# A minibinder for an HTH luxR-type domain

The target was an HTH luxR-type domain-containing protein from Planctomycetota.

Target sequence: MRRHQAQMETWMPPDQTAGPTIRWPPLFPAKTWRRLVKRLGLSKRQAEVAALLCRECLVADIASELGISHDAVRHHSKRLFRKLGVKSRVGVVLSIVHARRGGTAPYMRM

Starting binder: DEDADFDAEDIAFAARAAARGDEEGYERVKRRLKSKKFSTSRLLRIIYAFVRHGLDSAEDVFEIIQKVADENDELDLQ

Computed backbone of the complex, before any changes:
């Protein structure tokens, strides 16, 4: 029985027996993700890399998924880090989480 | 391994604390983050659990996580 037909599924289409290259379901629904991409000013490629970084994908997994070289993944990742002002993939994920809030929460600290 | 124990129980604990507004559980997560070295994978799992339970505003936990991650390799992309 199928419970999730949207991109909000709890895990990736590959079954659990294959040890998938993408380990986690998307952190946000597709509509929310598109809004975050626009708010953060990410290029299409940066958005694709960022989405996979949020899902615990290795460089090799990202390269395979996007059909590009490891070097290209690292290049796009470095540009993404610079655009977001972060040093690591954890920083990327946290930037996206903060952007989802819009920085307008009534109790947000300076 | 300690990672296996943290993965199964601490994520479930964090999710439960988040869902109930459990301040003691929340403080326990912060203490554990400060007392142990965590892999990038573990840190991401904790962030994921908080976000999935609507705790996007857990800024003090997220700040601790960011500091721990910044002490690791900059491009811990493996």
């Amino acid at each position: 029985m199928r419970r999730h037909q949207a991109q909000m599924e709890t895990w990736m289409p590959p079954d659990q027996t294959a040890g998938p290259t993408i380990r986690w379901p998307p952190l946000f629904p597709a509509k929310t993700w598109r809004r975050l991409v626009k708010r953060l000013g990410l290029s299409k490629r940066q958005a694709e890399v960022a989405a996979l970084l949020c899902r615990e994908c290795l460089v090799a997994d990202i390269a395979s998924e996007l059909g590009i070289s490891h070097d290209a993944v690292r290049h796009h990742s470095k540009r993404l880090f610079r655009k977001l002002g972060v040093k690591s993939r954890v920083g990327v994920v946290l930037s996206i989480v903060h952007a989802r809030r819009g920085g307008t929460a009534p109790y947000m600290r300076m | 391994d300690e990672d296996a124990d943290f993965d199964a129980e601490d994520i479930a604990f964090a999710a439960r604390a988040a869902a109930r507004g459990d301040e003691e559980g929340y403080e326990r997560v912060k203490r554990r983050l400060k007392s142990k070295k965590f892999s990038t994978s573990r840190l991401l799992r904790i962030i994921y659990a908080f976000v999935r339970h609507g705790l996007d505003s857990a800024e003090d936990v997220f700040e601790i996580i960011q500091k721990v991650a910044d002490e690791n390799d900059e491009l811990d992309l493996q």

All structures and binding effects here were computed, so they are plausible estimates rather than measurements.

## Binder helices 3 and 4

The first trial, p.Tyr48Ala/p.Ala69Gly, was predicted to bind tighter than the starting binder. In helix 3, Tyr48 had packed against target Trp24 and Leu27 and hydrogen-bonded to the backbone of Pro25, whereas alanine only grazed Leu27. In helix 4, glycine loosened the contact with target Val90. Lost contacts hardly explain a gain, though the smaller residues may have allowed the binder to settle into its shifted position. This variant became the working design.

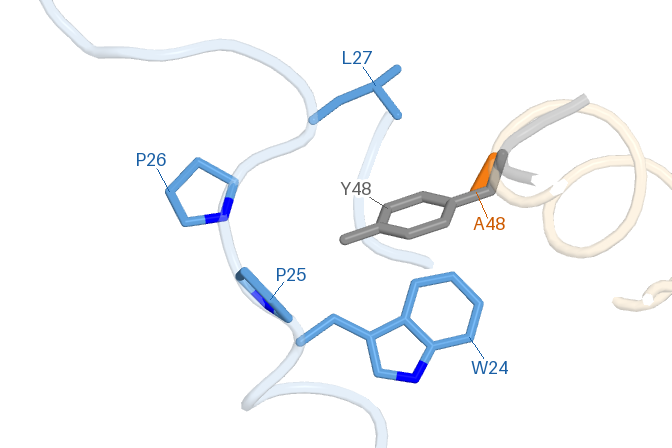
The p.Tyr48Ala site with target Trp24, Pro25 and Leu27, showing the old side chain in gray, the new in orange and target residues in blue. Throughout, dashed lines are the polar contacts of just the one model drawn; a bond that most other predictions lack is treated as absent in the text.

For predicted binding, p.Leu44Phe/p.Asp70Lys was very harmful. Leu44 had rested on target Arg89 and Val93, and phenylalanine also reached Glu56 and Val90, perhaps crowding the site. Lysine gave up Asp70's hydrogen bond to target Ser88 and put a positive charge in a region containing target Lys87. Either mutation could have been responsible.

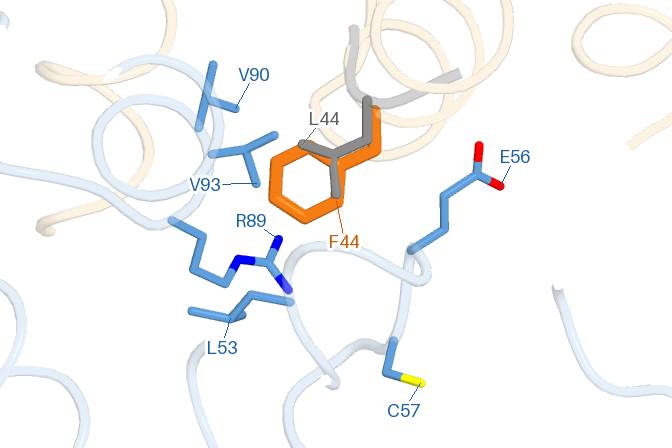
The p.Leu44Phe site with target Glu56, Arg89, Val90 and Val93.

The modelled affinity of p.Arg45Asn/p.Gly69Asn seemed about the same as that of the working design. Binder position 45 lost its salt bridge to target Glu56, while Asn69 gained a hydrogen bond to target Ser88 and packed against Val90. The loss and the gain may have cancelled.

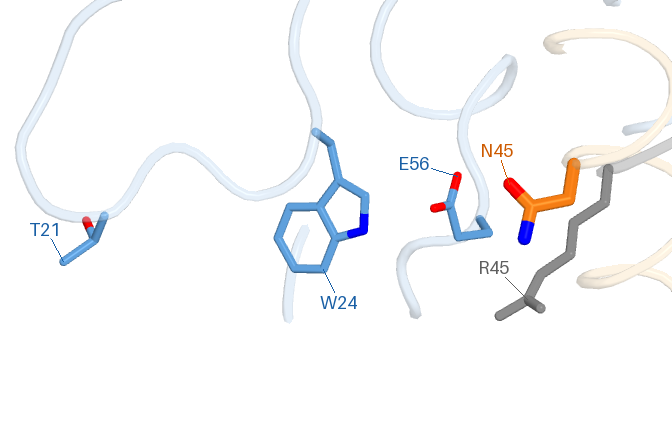
The p.Arg45Asn site with target Thr21, Trp24 and Glu56.

What p.Ser41Tyr/p.Asp60Ser did, in the prediction, was leave binding essentially as it was. Ser41 had hydrogen-bonded to target Glu56, and tyrosine leaned on target Leu58 instead, exchanging a polar contact for a hydrophobic one. Binder position 60 had no lasting contact in either form.

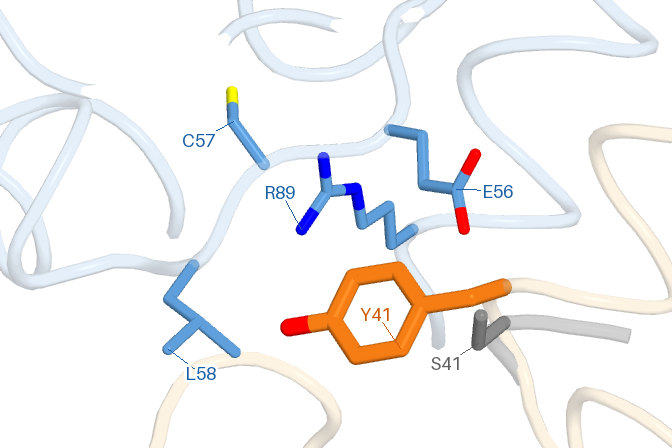
The p.Ser41Tyr site with target Glu56, Cys57 and Leu58.

According to the prediction, p.Arg45Tyr/p.Ile65Val bound worse than the working design. Tyrosine packed against target Trp24 but could not keep the salt bridge to Glu56. Ile65 had brushed target Val90 and Leu94, and the shorter valine reached only Val90. The bridge had also been lost with Asn45, at no net cost, so its loss alone was an uncertain explanation.

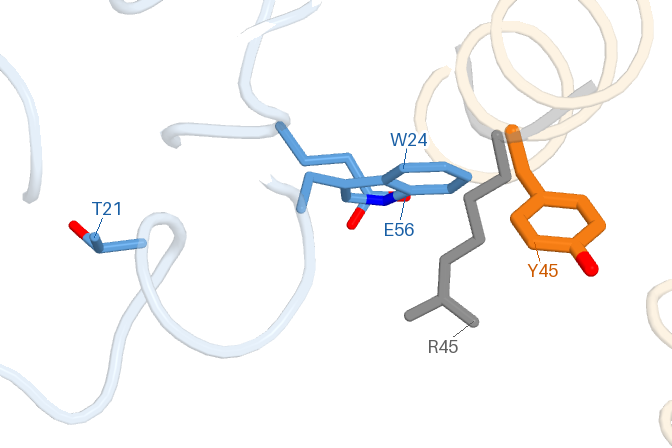
The p.Arg45Tyr site with target Thr21, Trp24 and Glu56.

The likely effect of p.Leu44Val/p.Ser57Arg was that predicted binding got neither stronger nor weaker. Valine kept leucine's contacts with target Arg89 and Val93 and added Cys54 and Arg55 as the binder shifted. In a binder loop, Arg57 lay against target Arg101, which serine had only skimmed. A compact aliphatic residue apparently sufficed at position 44.

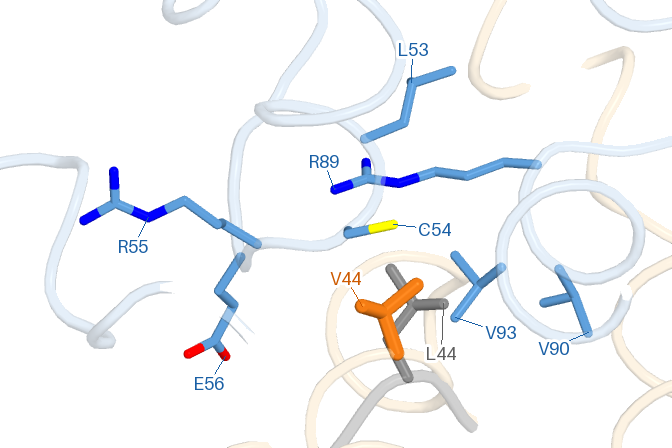
The p.Leu44Val site with target Cys54, Arg55, Arg89 and Val93.

## The binder's loops and the surface around target Leu94

Against the working design, p.Ala58Asp/p.Leu75Tyr was predicted to bind more weakly. Leu75, in the binder's tail, had nestled against target Arg74, Ser77 and Phe81, but tyrosine found no stable contact. Binder position 58 stayed clear of the target before and after. The lost tail packing was the more visible cause, perhaps because a long, flat ring fitted less well than a branched chain.

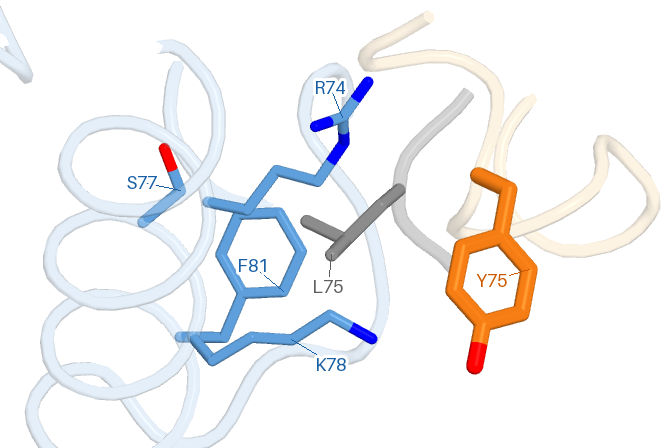
The p.Leu75Tyr site with target Arg74, Ser77 and Phe81.

For binding as modelled, p.Ile47Pro/p.Gln78Lys was highly damaging. Proline still packed against target Val93 and Leu94, as Ile47 had, and lysine lost only a faint contact with target Leu58. However, proline lacks the amide hydrogen needed within a helix and may have distorted helix 3. Consistent with this, binder Ser41 lost its hold on target Glu56.

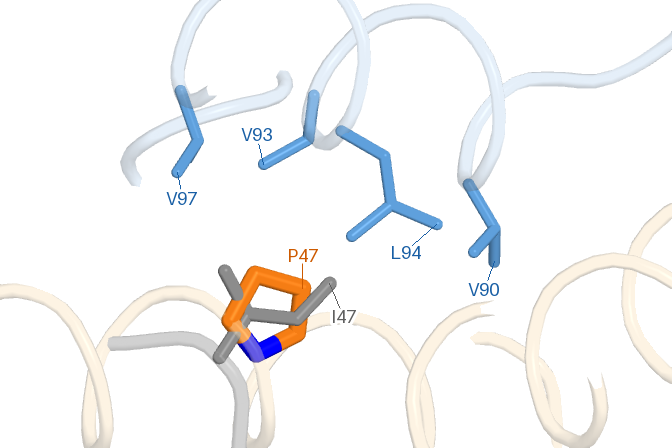
The p.Ile47Pro site with target Val90, Val93, Leu94 and Val97.

With p.Ser57Ile/p.Phe62Glu, computed affinity appeared unchanged from the working design. The backbone of Ile57 hydrogen-bonded to target Arg101, and Glu62 packed against target Leu94 as phenylalanine had. Binder Ile65 also settled onto Leu94, while binder Asp56 lost its salt bridge to target Arg100. An aromatic ring at position 62 was evidently dispensable in this combination.

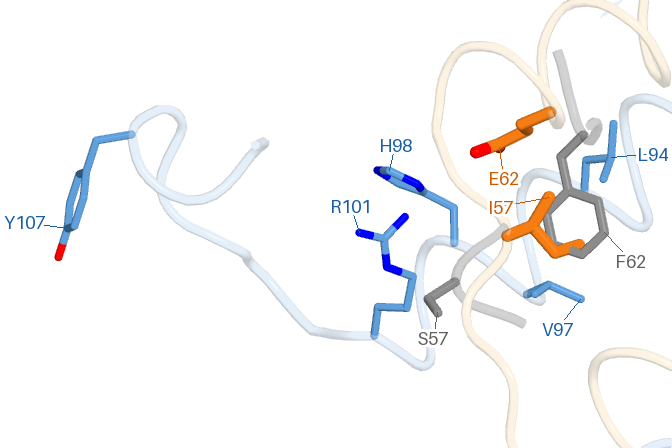
The p.Ser57Ile/p.Phe62Glu sites with target Leu94, His98 and Arg101.

What p.Phe62Arg/p.Ile65Leu did was reduce predicted binding. Arg62 stayed on target Leu94, and Leu65, like isoleucine, only brushed Val90 and Leu94, so the local contacts explained little. The binder did shift, taking its Leu75 off target Arg74 and Phe81. Unlike the glutamate tried earlier, arginine may also have been unwelcome on this arginine-rich target.

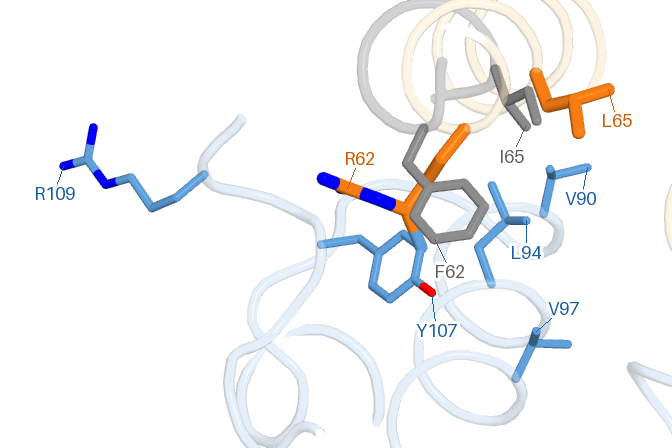
The p.Phe62Arg/p.Ile65Leu sites with target Val90, Leu94 and Arg109.

The prediction had p.Ile47Tyr/p.Asp70His binding far worse than the working design. No reliable bound arrangement emerged, so the new contacts could not be read. Tyrosine may have been too large for Ile47's place against target Val93 and Leu94, and histidine removed the carboxylate that had hydrogen-bonded to target Ser88.

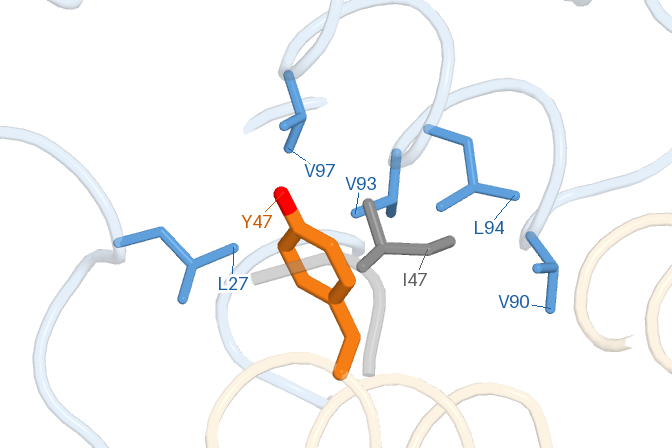
The p.Ile47Tyr site with target Val90, Val93 and Leu94.

The predicted effect of p.Ile47Thr/p.Glu59Lys was weaker binding. Threonine, smaller and more polar than isoleucine, made only light contact with target Val93 and Leu94. Reversing the charge at binder position 59 removed a salt bridge to target Arg101. Both losses were plausible causes, and the trial could not separate them.

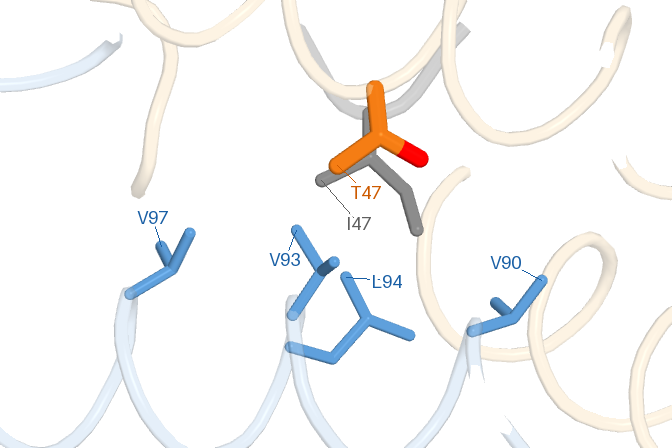
The p.Ile47Thr site with target Val90, Val93 and Leu94.

## Helix 4 and its surroundings

The p.Gln66Phe/p.Asp70Glu variant and the working design were predicted to bind about equally. Phenylalanine kept Gln66's contacts with target Gly91 and Leu94 and extended to Tyr107 and Met110. Glutamate preserved the hydrogen bond to target Ser88 and also reached Lys87 and the backbone of both residues. The added contacts brought no net gain, but an acid at position 70 was again compatible with this target loop.

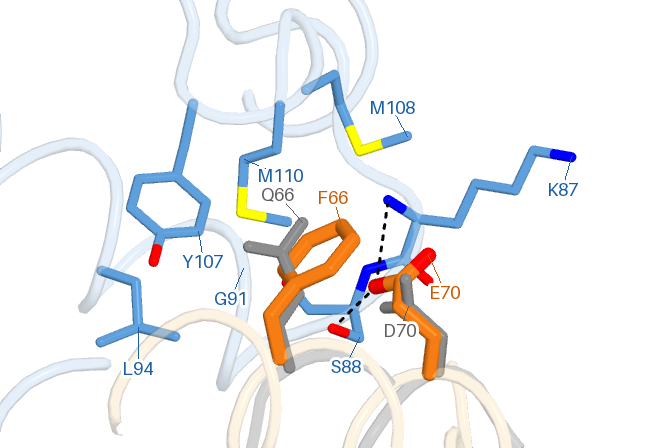
The p.Gln66Phe/p.Asp70Glu sites with target Lys87, Ser88, Leu94 and Tyr107.

For computed binding, p.Gly69Ser/p.Glu74Trp was harmful. Serine hydrogen-bonded to target Ser88 and packed against Val90, while binder Asp70 lost its own bond to Ser88. Glu74 had lightly touched target Phe81 and the stretch from Lys87 to Arg89, but tryptophan made no lasting contact. Since Asn69 had made the same contacts as serine without a net penalty, suspicion fell more on replacing an acid near basic residues.

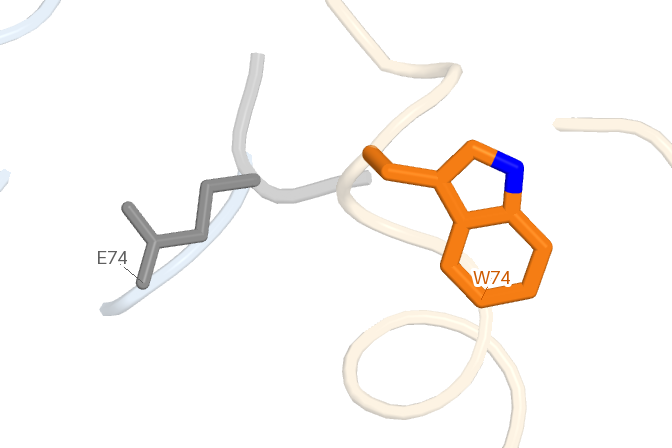
The p.Glu74Trp site, with the old binder laid onto the new pose and no target residue close enough to draw.

The predicted affinity of p.Tyr26His/p.Glu59Asp seemed to match that of the working design. Position 26, in binder helix 2, had no steady contact with the target as either tyrosine or histidine. Aspartate kept the salt bridge to target Arg101, suggesting that charge mattered more than length at position 59.

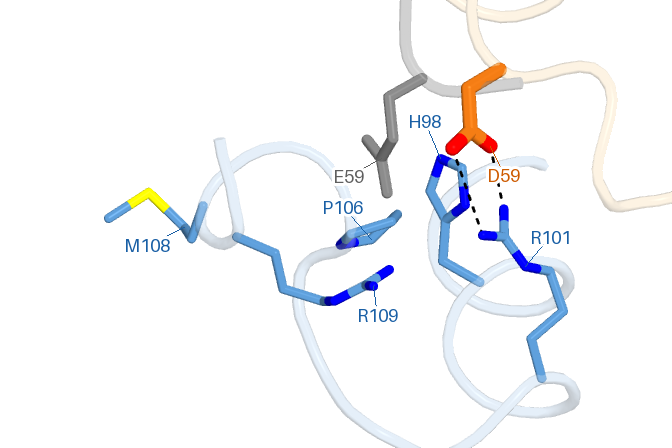
The p.Glu59Asp site with target His98, Arg101 and Arg109.

In the prediction, p.Ser41Tyr/p.Phe62His reduced binding. Tyr41 packed against target Glu56 and Leu58 and exchanged serine's hydrogen bond to Glu56 for one to the backbone of Cys57. His62 stayed on target Leu94 and added a hydrogen bond to His98, but binder Leu75 left target Arg74 and Phe81. Tyr41 had been tolerated earlier, which pointed tentatively to His62 or to the combination.

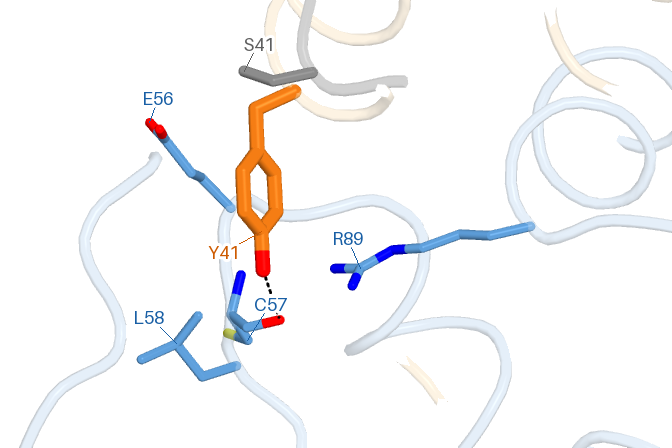
The p.Ser41Tyr site with target Glu56, Cys57 and Leu58.

## The sites around target Glu56 and Leu94

According to the prediction, p.Ser41Arg/p.Gln66Leu bound better than the working design. Arginine replaced serine's hydrogen bond to target Glu56 with a salt bridge. Leucine kept the contact with target Leu94 and traded Gly91 for Tyr107, placing a nonpolar side chain on a largely nonpolar surface. Either could have helped, although Phe66 had reached Tyr107 without a gain. Both mutations joined the working design.

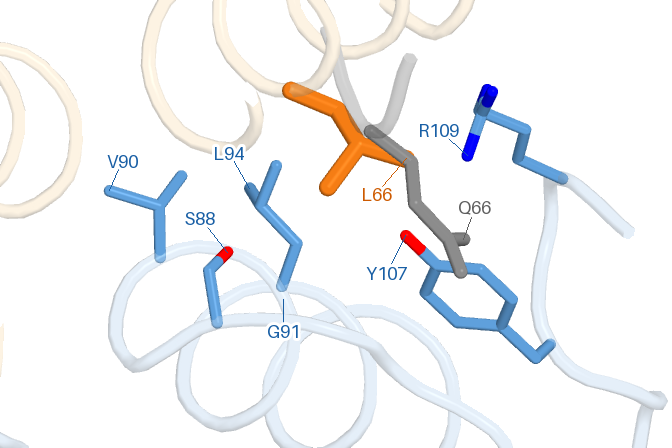
The p.Gln66Leu site with target Gly91, Leu94 and Tyr107.

The predicted effect of p.Tyr26His/p.Ser57Ile was stronger binding. His26 again had no steady contact. Ser57 had come to rest on target Arg101, whereas isoleucine lightly touched Leu94 and Val97. Binder Asp56 gained a salt bridge to target Arg101, and binder Ile65 packed against Leu94. Each mutation had appeared in a neutral trial, so the benefit probably depended on their pairing or on the updated background. Both were carried forward.

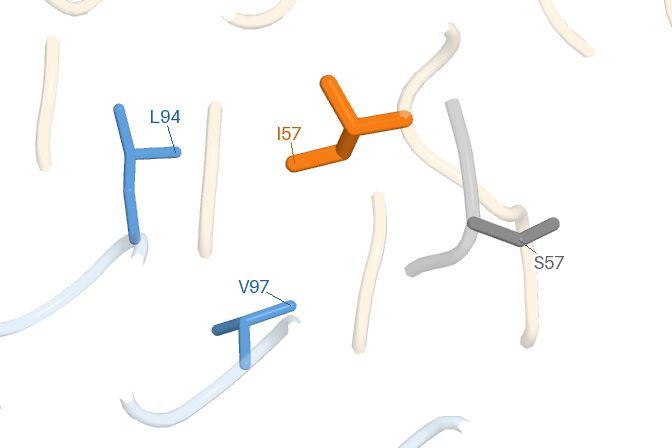
The p.Ser57Ile site with target Leu94 and Val97, the old binder laid onto the new pose.

Against this working design, p.Leu44Arg/p.Phe62Leu was predicted to bind far more weakly. Arg44 hydrogen-bonded to the backbone of target Leu53 and Cys57, but brought its positive charge close to target Arg89, where leucine had packed. Leu62 kept target Leu94 and lost phenylalanine's contact with Tyr107. Repulsion and crowding at position 44 were plausible causes, though neither mutation was tested alone.

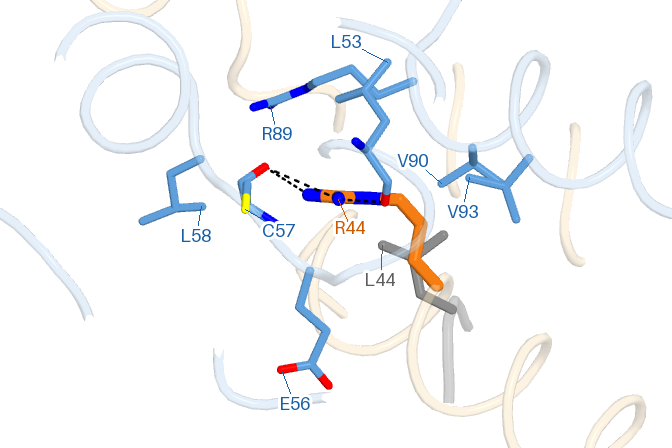
The p.Leu44Arg site with target Leu53, Cys57, Arg89 and Val93.

## The complete interface

The best design overall carried p.Tyr26His/p.Ser41Arg/p.Tyr48Ala/p.Ser57Ile/p.Gln66Leu/p.Ala69Gly. It was predicted to bind far better than the starting binder, with a confidently modelled interface.

Final binder: DEDADFDAEDIAFAARAAARGDEEGHERVKRRLKSKKFSTRRLLRIIAAFVRHGLDIAEDVFEIILKVGDENDELDLQ

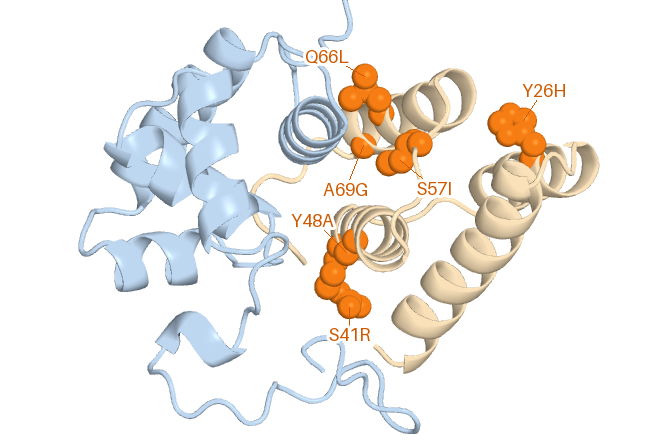
The final complex, with the target in pale blue, the binder in pale orange and side chains that differ from the start as orange spheres.

Because mutations came in pairs, the lessons for individual positions remain inferences. The predictions favored a hydrophobic center, with binder Leu43, Leu44, Ile47 and Val51 covering target Val90, Val93, Leu94, Val97, Leu27 and Phe28. Position 47 fared best as isoleucine, and position 44 as leucine or valine. Binder Phe62, Ile65 and Leu66 enclosed target Leu94, while the tail's Leu75 lay against target Val59, Arg74 and Ser77. Small residues at binder positions 48 and 69 accompanied a predicted gain.

Around that center, the predictions favored complementary charges: arginines at binder positions 41 and 45 beside target Glu56, acids at 56 and 59 toward target Arg101, and an acid at 70 beside target Lys87 and Ser88. They disfavored variants with proline, tyrosine or threonine at 47, phenylalanine or arginine at 44, lysine or histidine at 70, lysine at 59, or large aromatic rings at 74 and 75. Additional contacts alone were a poor guide to predicted binding, and fitting the size and charge of each site appeared to matter more.